The target is a PX domain-containing protein from Aphanomyces euteiches.

Target sequence: MTTTPTLQRLLTVRQSSFGDMECSIQGTSLRKCQKSRLGLPEVVFQVRVTIVNRRGWTFHSTLRDVARLHSRLLATVQDNEFTDQLGSLVCPTQPWFGRKNAAVIKGMCCDLDHYLSNLLRICQRFILKATRDEAIAVESTIRSFLNPSTISPMDAKSKDKPI

Starting minibinder sequence: MSDEEEELRELAIEVYEYFSENGLSAAYVTFSISPDGFELFFPKDFINNLSDEDLEDFFRIAEELLDELEEEFEEEE

Co-folded model of the target and the binder:
């Protein structure tokens, strides 16, 4: 009895799903929190996740959420190569002086798009070489970020166009 | 029920008219209201296709609008 083809198929399917994930930034939002009158508007990004041959989804993320993801991955994996690759990524931050400057605004979507794409690629390559426990931990951490508990499929009524 | 929906629809119309009054077309900008506050969404293609001057005007005006809406909606003393 060869269990290799069945196990290889299961690993390939699982690997293909995570290995085929892509992220892209669809746009940015300015959000004014109702409880913070003196606070600046928060910058929120709409992130699209796609998987080859599967329905994608969107979620909202802040730069703080991205920074938390970065820190959690560094805490999760002790491998030096992974840590070096992840540490070489420039995690985008919102500069407080230039937040209304057009170059800053246009660059933020691009920079975050590049960051998330590279982060995901690093993780996808790492799980191919990692121990089982490390691979599970990294994939779980990424999937938790991509499917936050606050996913809202209920952008209830679109207000895309004026009447 | 319908009173709340009517108020939200009227608010959305005011938001889009605010941009129009400043000479900015907000056809692709999405306004939404959530428990977290008021939100204006700018698609990436919209951002990238605006002139630098118009984009900076949009964000300045968006910030002013969000501040004004927050004041009105809270009825703050």
């Amino acid at each position: 009895m060869t269990t290799t083809p069945t196990l290889q198929r299961l690993l390939t399917v699982r690997q293909s799903s995570f290995g085929d994930m892509e992220c892209s930034i669809q746009g940015t939002s300015l959000r004014k929190c109702q409880k913070s009158r003196l606070g600046l508007p928060e910058v929120v990004f709409q992130v699209r996740v796609t998987i080859v041959n599967r329905r994608g989804w969107t979620f909202h993320s802040t730069l703080r959420d991205v920074a938390r993801l970065h820190s959690r991955l560094l805490a999760t994996v002790q491998d030096n190569e992974f840590t070096d690759q992840l540490g070489s990524l420039v995690c985008p931050t919102q500069p407080w002086f230039g937040r209304k400057n057009a170059a800053v605004i246009k660059g933020m979507c691009c920079d975050l798009d590049h960051y998330l794409s590279n982060l995901l690629r690093i993780c996808q390559r790492f799980i191919l070489k990692a121990t089982r426990d490390e691979a599970i931990a990294v994939e779980s951490t990424i999937r938790s970020f991509l499917n936050p508990s606050t996913i809202s499929p209920m952008d209830a009524k679109s207000k895309d166009k004026p009447i | 029920m319908s009173d709340e929906e009517e108020e939200l629809r009227e608010l959305a119309i005011e938001v889009y008219e605010y941009f129009s009054e400043n000479g900015l077309s907000a056809a692709y900008v999405t306004f939404s209201i959530s428990p977290d506050g008021f939100e204006l969404f700018f698609p990436k293609d919209f951002i990238n296709n605006l002139s630098d001057e118009d984009l900076e005007d949009f964000f300045r005006i968006a910030e002013e609008l969000l501040d004004e809406l927050e004041e009105e909606f809270e009825e703050e003393e």

All structures and outcomes described here are computed, with each design judged at its predicted interface rather than measured.

The first mutant is E39H/L40A. On a binder strand, E39 hydrogen-bonds to target S29 and lies against R31, while L40 pairs its backbone with target L30. The mutant ranks worse than the starting design, which remains the incumbent. A40 keeps the backbone pairing, but H39 leaves S29 and rests on target R31 and H60. Losing that hydrogen bond may hurt, as may shortening the leucine; the two changes cannot be separated here.

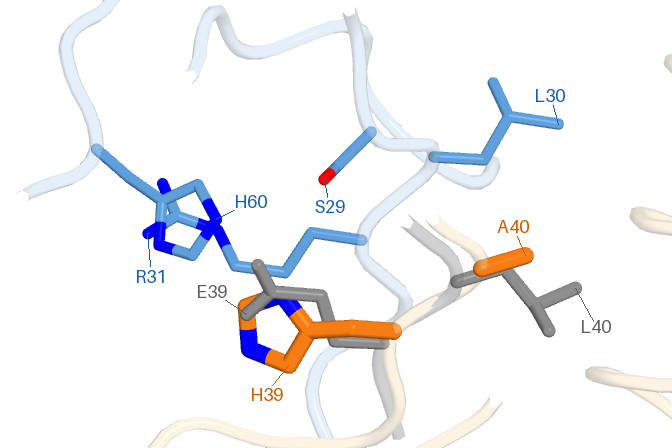
E39H/L40A beside target S29, L30, R31 and H60, with old side chains in gray, new ones in orange and target residues in blue. Here and below, any dashes link polar atoms that lie close in one sampled model; the discussion ignores those that don't recur across predictions.

E70V alters a residue in the binder's third helix that leans on target K32. It is predicted to bind more tightly and becomes the incumbent. The valine still touches K32 and adds target Q34 and R37, although binder D36 loses its salt bridge to target R31. Long polar side chains have hydrocarbon stems, and a compact nonpolar residue probably fits among these better than glutamate does.

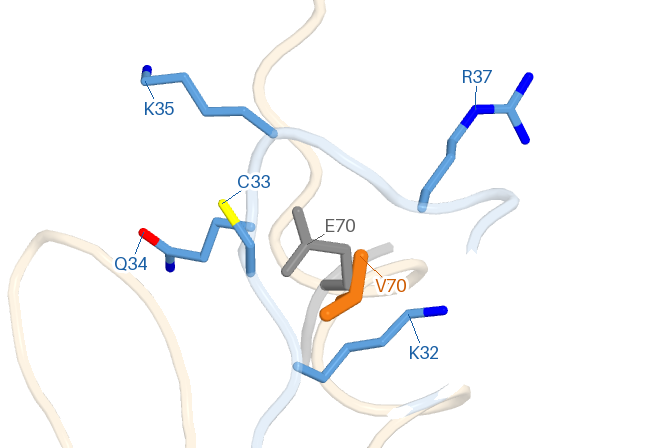
E70V with target K32, Q34 and R37.

F73V shrinks a binder side chain that only grazes target Q34. The calculation finds little difference, and the incumbent stays. Valine makes the same marginal contact, suggesting that the ring contributes little to the interface.

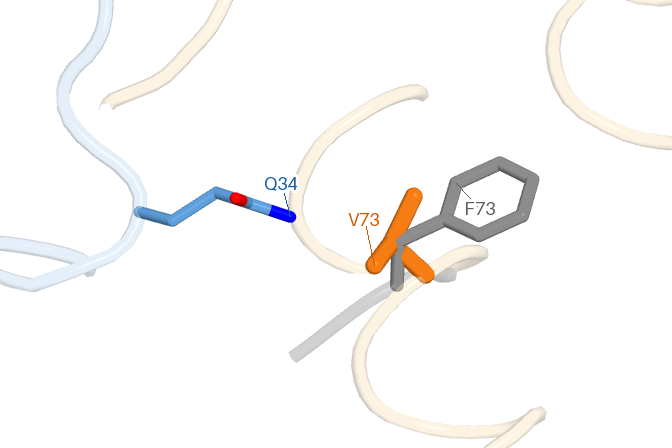
F73V near target Q34.

In A62V/E77R, both original residues are on the fringe: binder A62 brushes target L30, and E77 brushes target K35. This mutant comes out far behind in the prediction. V62 now presses on L30, and R77 finds no stable partner. Elsewhere, binder D52 and L55 lose their packing on target A102 and I105, respectively. The bulkier valine may nudge the helix out of place, though the charge reversal near a lysine-rich loop could also contribute.

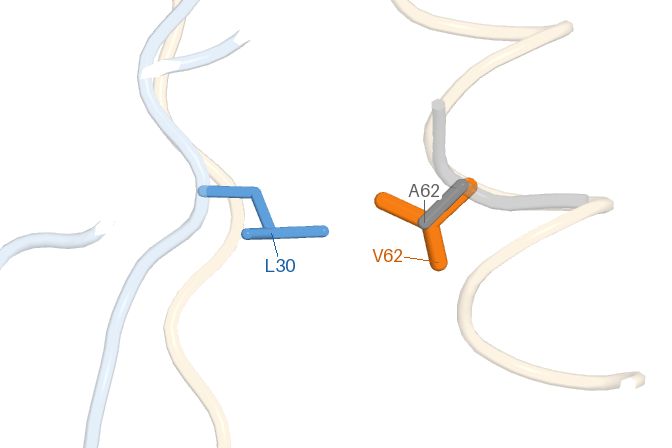
A62V next to target L30.

F41Y adds a hydroxyl to a binder ring that lies across target G27, T28 and Q46. It ranks about level with the incumbent and is not kept. Tyrosine preserves that packing and hydrogen-bonds to the backbone of target Q26. The new bond may only repay the cost of taking the hydroxyl out of water.

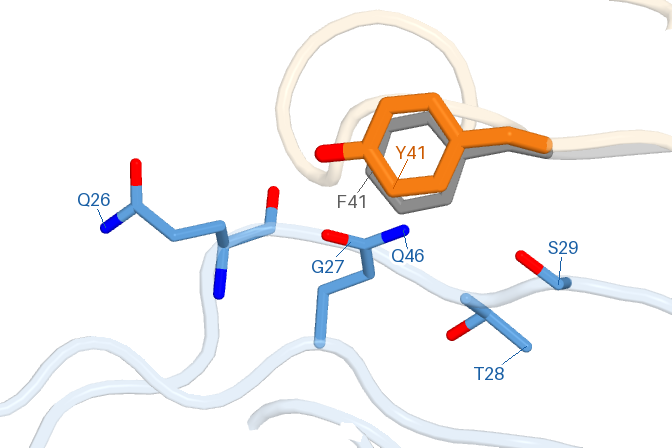
F41Y with target Q26, G27, T28 and Q46.

D36K/K44Q changes two binder residues that make backbone hydrogen bonds, D36 with target Q34 and K44 with target Q26; K44 also touches target C109. The calculation favors the pair, and both mutations join E70V in the incumbent. Q44 keeps the lysine's contacts, while K36 gives up the Q34 bond and settles against target R31, despite their like charges. These contacts do not readily explain the gain, and neither mutation can be credited alone.

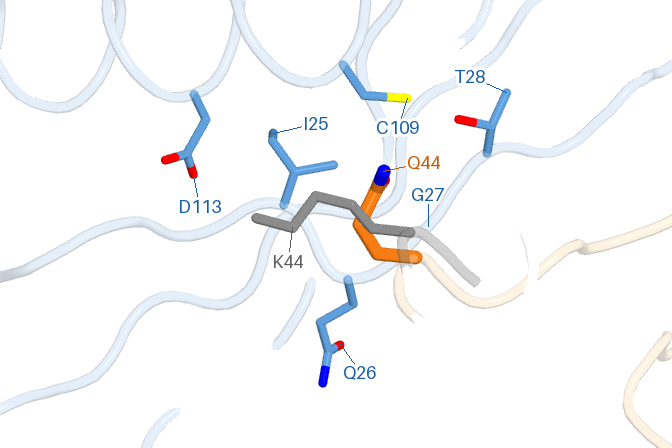
K44Q with target Q26, C109 and their neighbors.

E63R reverses the charge of a binder residue that rests on target P41 and forms a salt bridge with K100. The mutant is predicted to bind more weakly. Arginine still reaches P41, but the salt bridge is gone, and binder L66 slips off that proline. With target R99 and K100 nearby, this site likely calls for an acid.

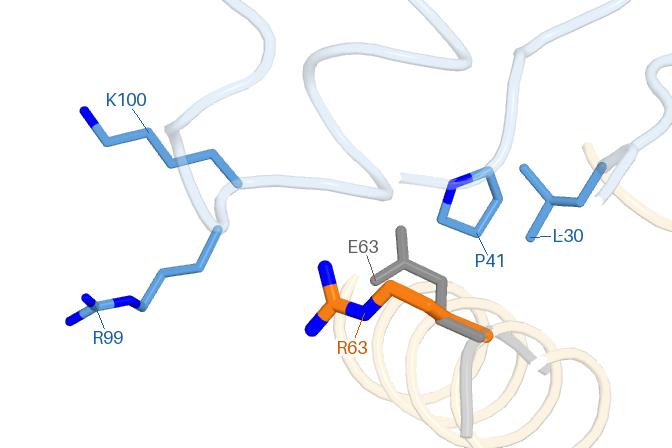
E63R with target P41, R99 and K100.

Near the binder's C terminus, E74Y replaces a glutamate that lies along target R37 and forms a salt bridge with it. This mutant ranks better and takes over as the incumbent. The tyrosine contacts both K35 and R37 of the target, and neighboring binder E75 gains packing and a backbone hydrogen bond with target Q34. A broad ring against these long cationic side chains, together with a better-seated tail, seems to outweigh an exposed ion pair.

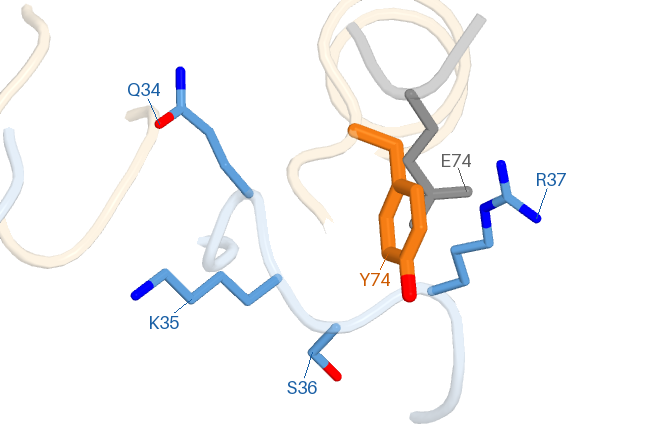
E74Y with target Q34, K35 and R37.

F41N puts a small amide in place of the binder ring covering target G27, T28 and Q46. It is disfavored by the calculation. Asparagine abandons that packing and hydrogen-bonds to target S29, while binder E39 switches from S29 to target H60. The likely problem is that a broad contact is surrendered for a bond to a serine that already had a partner.

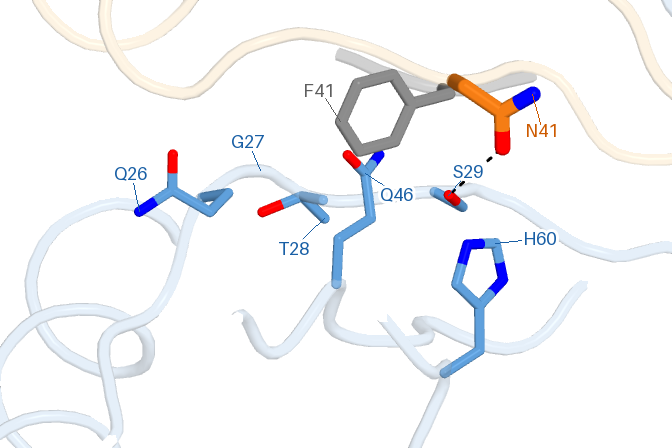
F41N with target G27, T28, S29, Q46 and H60.

E71A trims a binder glutamate that, in the incumbent, forms a salt bridge with target R37. The prediction puts this mutant behind. Alanine makes no lasting contact, binder Y74 shifts from target K35 and R37 to Q34, and binder E75 loses its backbone bond. E71 may therefore hold the arginine where the tyrosine can lie against it.

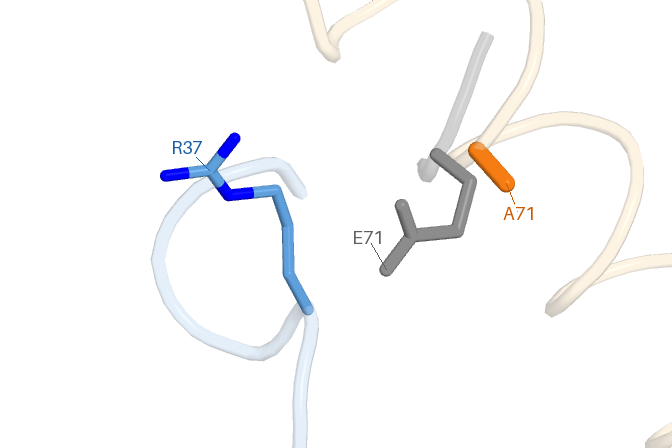
E71A near target R37.

E75D shortens the binder residue that touches target Q34 and pairs with its backbone. The ranking is essentially unchanged, so E75 stays. Aspartate only skims target Q34 and K35, which suggests that the contacts at position 75 are dispensable and that the benefit of E74Y lies mainly with the tyrosine itself.

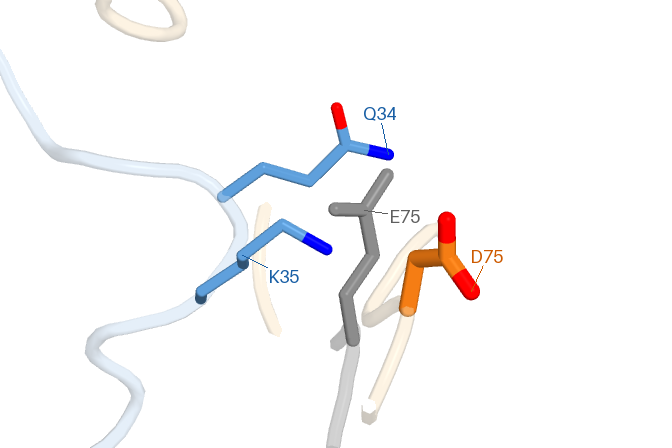
E75D with target Q34 and K35.

F41N/D52N again removes the binder ring from target G27, T28 and Q46, and also neutralizes D52, which sits on target A102 and forms a salt bridge with K106. Predicted binding is much weaker. N41 once more takes target S29 from binder E39, while N52 stays on A102 but offers K106 only a hydrogen bond. Because the drop exceeds that of F41N alone, the charge at position 52 probably matters, at least in this background.

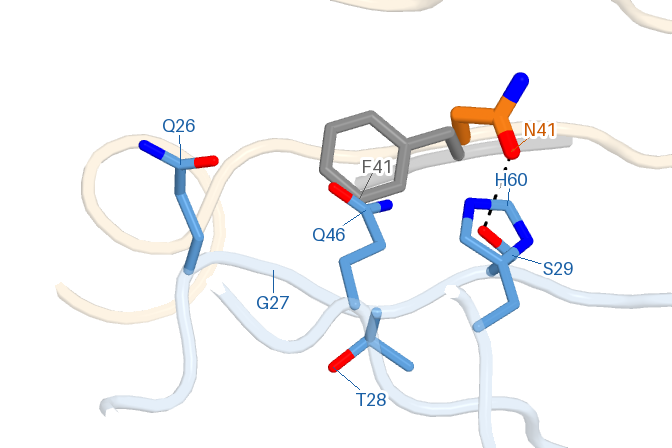
F41N, from the double mutant, with target G27, T28, S29 and Q46.

P43S targets a proline at the end of the binder's pairing strand, in only faint contact with target Q26 and G27. The mutant ranks far worse. Serine touches them just as lightly, so direct contacts do not account for the result. However, binder E39 loses target S29 and binder E75 loses its bond to target Q34, hinting that the rigid proline helps set the shape of the binding face.

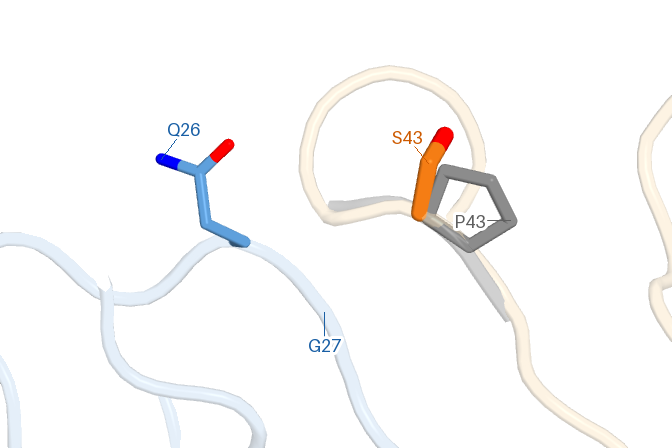
P43S beside target Q26 and G27.

K36V removes the binder lysine lying against target R31. The calculation disfavors it. V36 regains the backbone bond with target Q34, but binder F38 loses its contact with Q34, E71 its salt bridge to target R37, and Y74 its contact with target K35. Relieving a like-charge pairing is evidently not enough; the lysine may support the way this whole end of the binder sits.

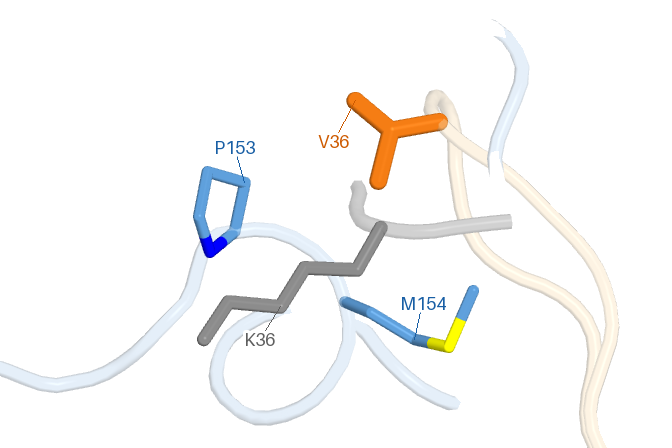
K36V, with the old binder laid onto the new pose and target P153 and M154 drawn.

F59L/Y74R replaces two binder aromatics: F59 spans target L30 and I105, and Y74 lies on target K35 and R37. The pair is predicted to bind more weakly than the incumbent. L59 reaches only I105, while R74 loses K35 and brings a positive charge up against R37. Reduced hydrophobic coverage and repulsion are both plausible causes, and their shares are unknown.

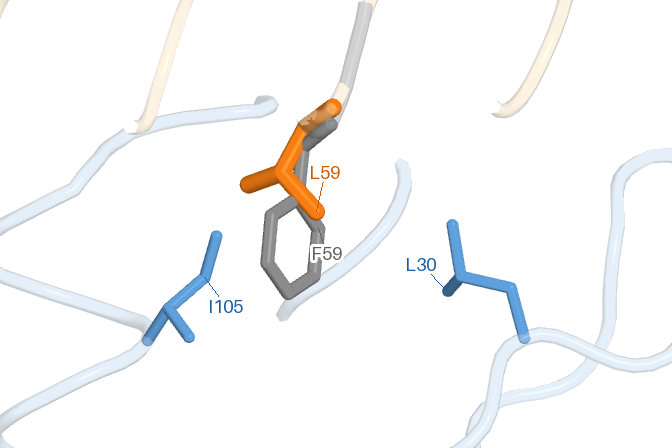
F59L with target L30 and I105.

F41H sets a smaller, polar ring where the binder's phenylalanine covers target G27, T28 and Q46. It comes out behind in the prediction. Histidine keeps the packing on G27 and Q46 and hydrogen-bonds to target S29, Q46 and the T28 backbone. Yet it no longer packs on T28, and binder E39 again loses S29. Taken with the tyrosine and asparagine results, this suggests that a large, flat ring is worth more here than added hydrogen bonds.

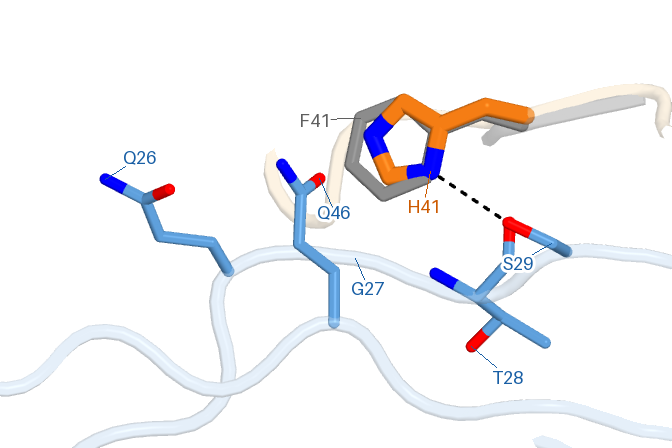
F41H with target G27, T28, S29 and Q46.

The best design overall is D36K/K44Q/E70V/E74Y. It ranks far better than the starting design, and its interface is predicted with confidence.

Final sequence: MSDEEEELRELAIEVYEYFSENGLSAAYVTFSISPKGFELFFPQDFINNLSDEDLEDFFRIAEELLDELVEEFYEEE

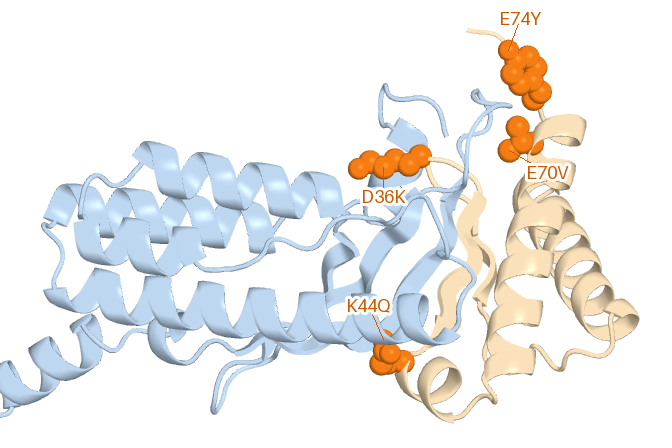
The final complex, with the target in pale blue, the binder in pale orange and the side chains that differ from the start as orange spheres.

For this target, the predictions favor a binder that pairs its backbone along target Q26 to K32, as F38, L40, F42 and Q44 do. On the binder strand they favor phenylalanine or tyrosine at 41, proline at 43, and an E39 left free to engage target S29. The binder's third helix supplies hydrophobic L55, F59 and L66 across the patch around target L30 and I105, along with acids facing the target's basic residues: D52 to K106, E63 to R99 and K100, D67 to K32, and E71 to R37. Of these, E63 and E71 have the most direct support.

Against the target's K32 to R37 segment, the calculation prefers packing to additional acids, with a compact nonpolar residue at binder position 70 and an aromatic at 74. K36 and Q44 are favored as a pair, while positions 73 and 75 tolerate the smaller residues tried. The predictions argue against small or polar replacements for the ring at 41, a positive charge at 63, removing the acid at 71, valine at 36, and giving up the proline at 43. Extra bulk at 62 and arginine at 74 or 77 are also suspect, though each is seen only alongside another mutation.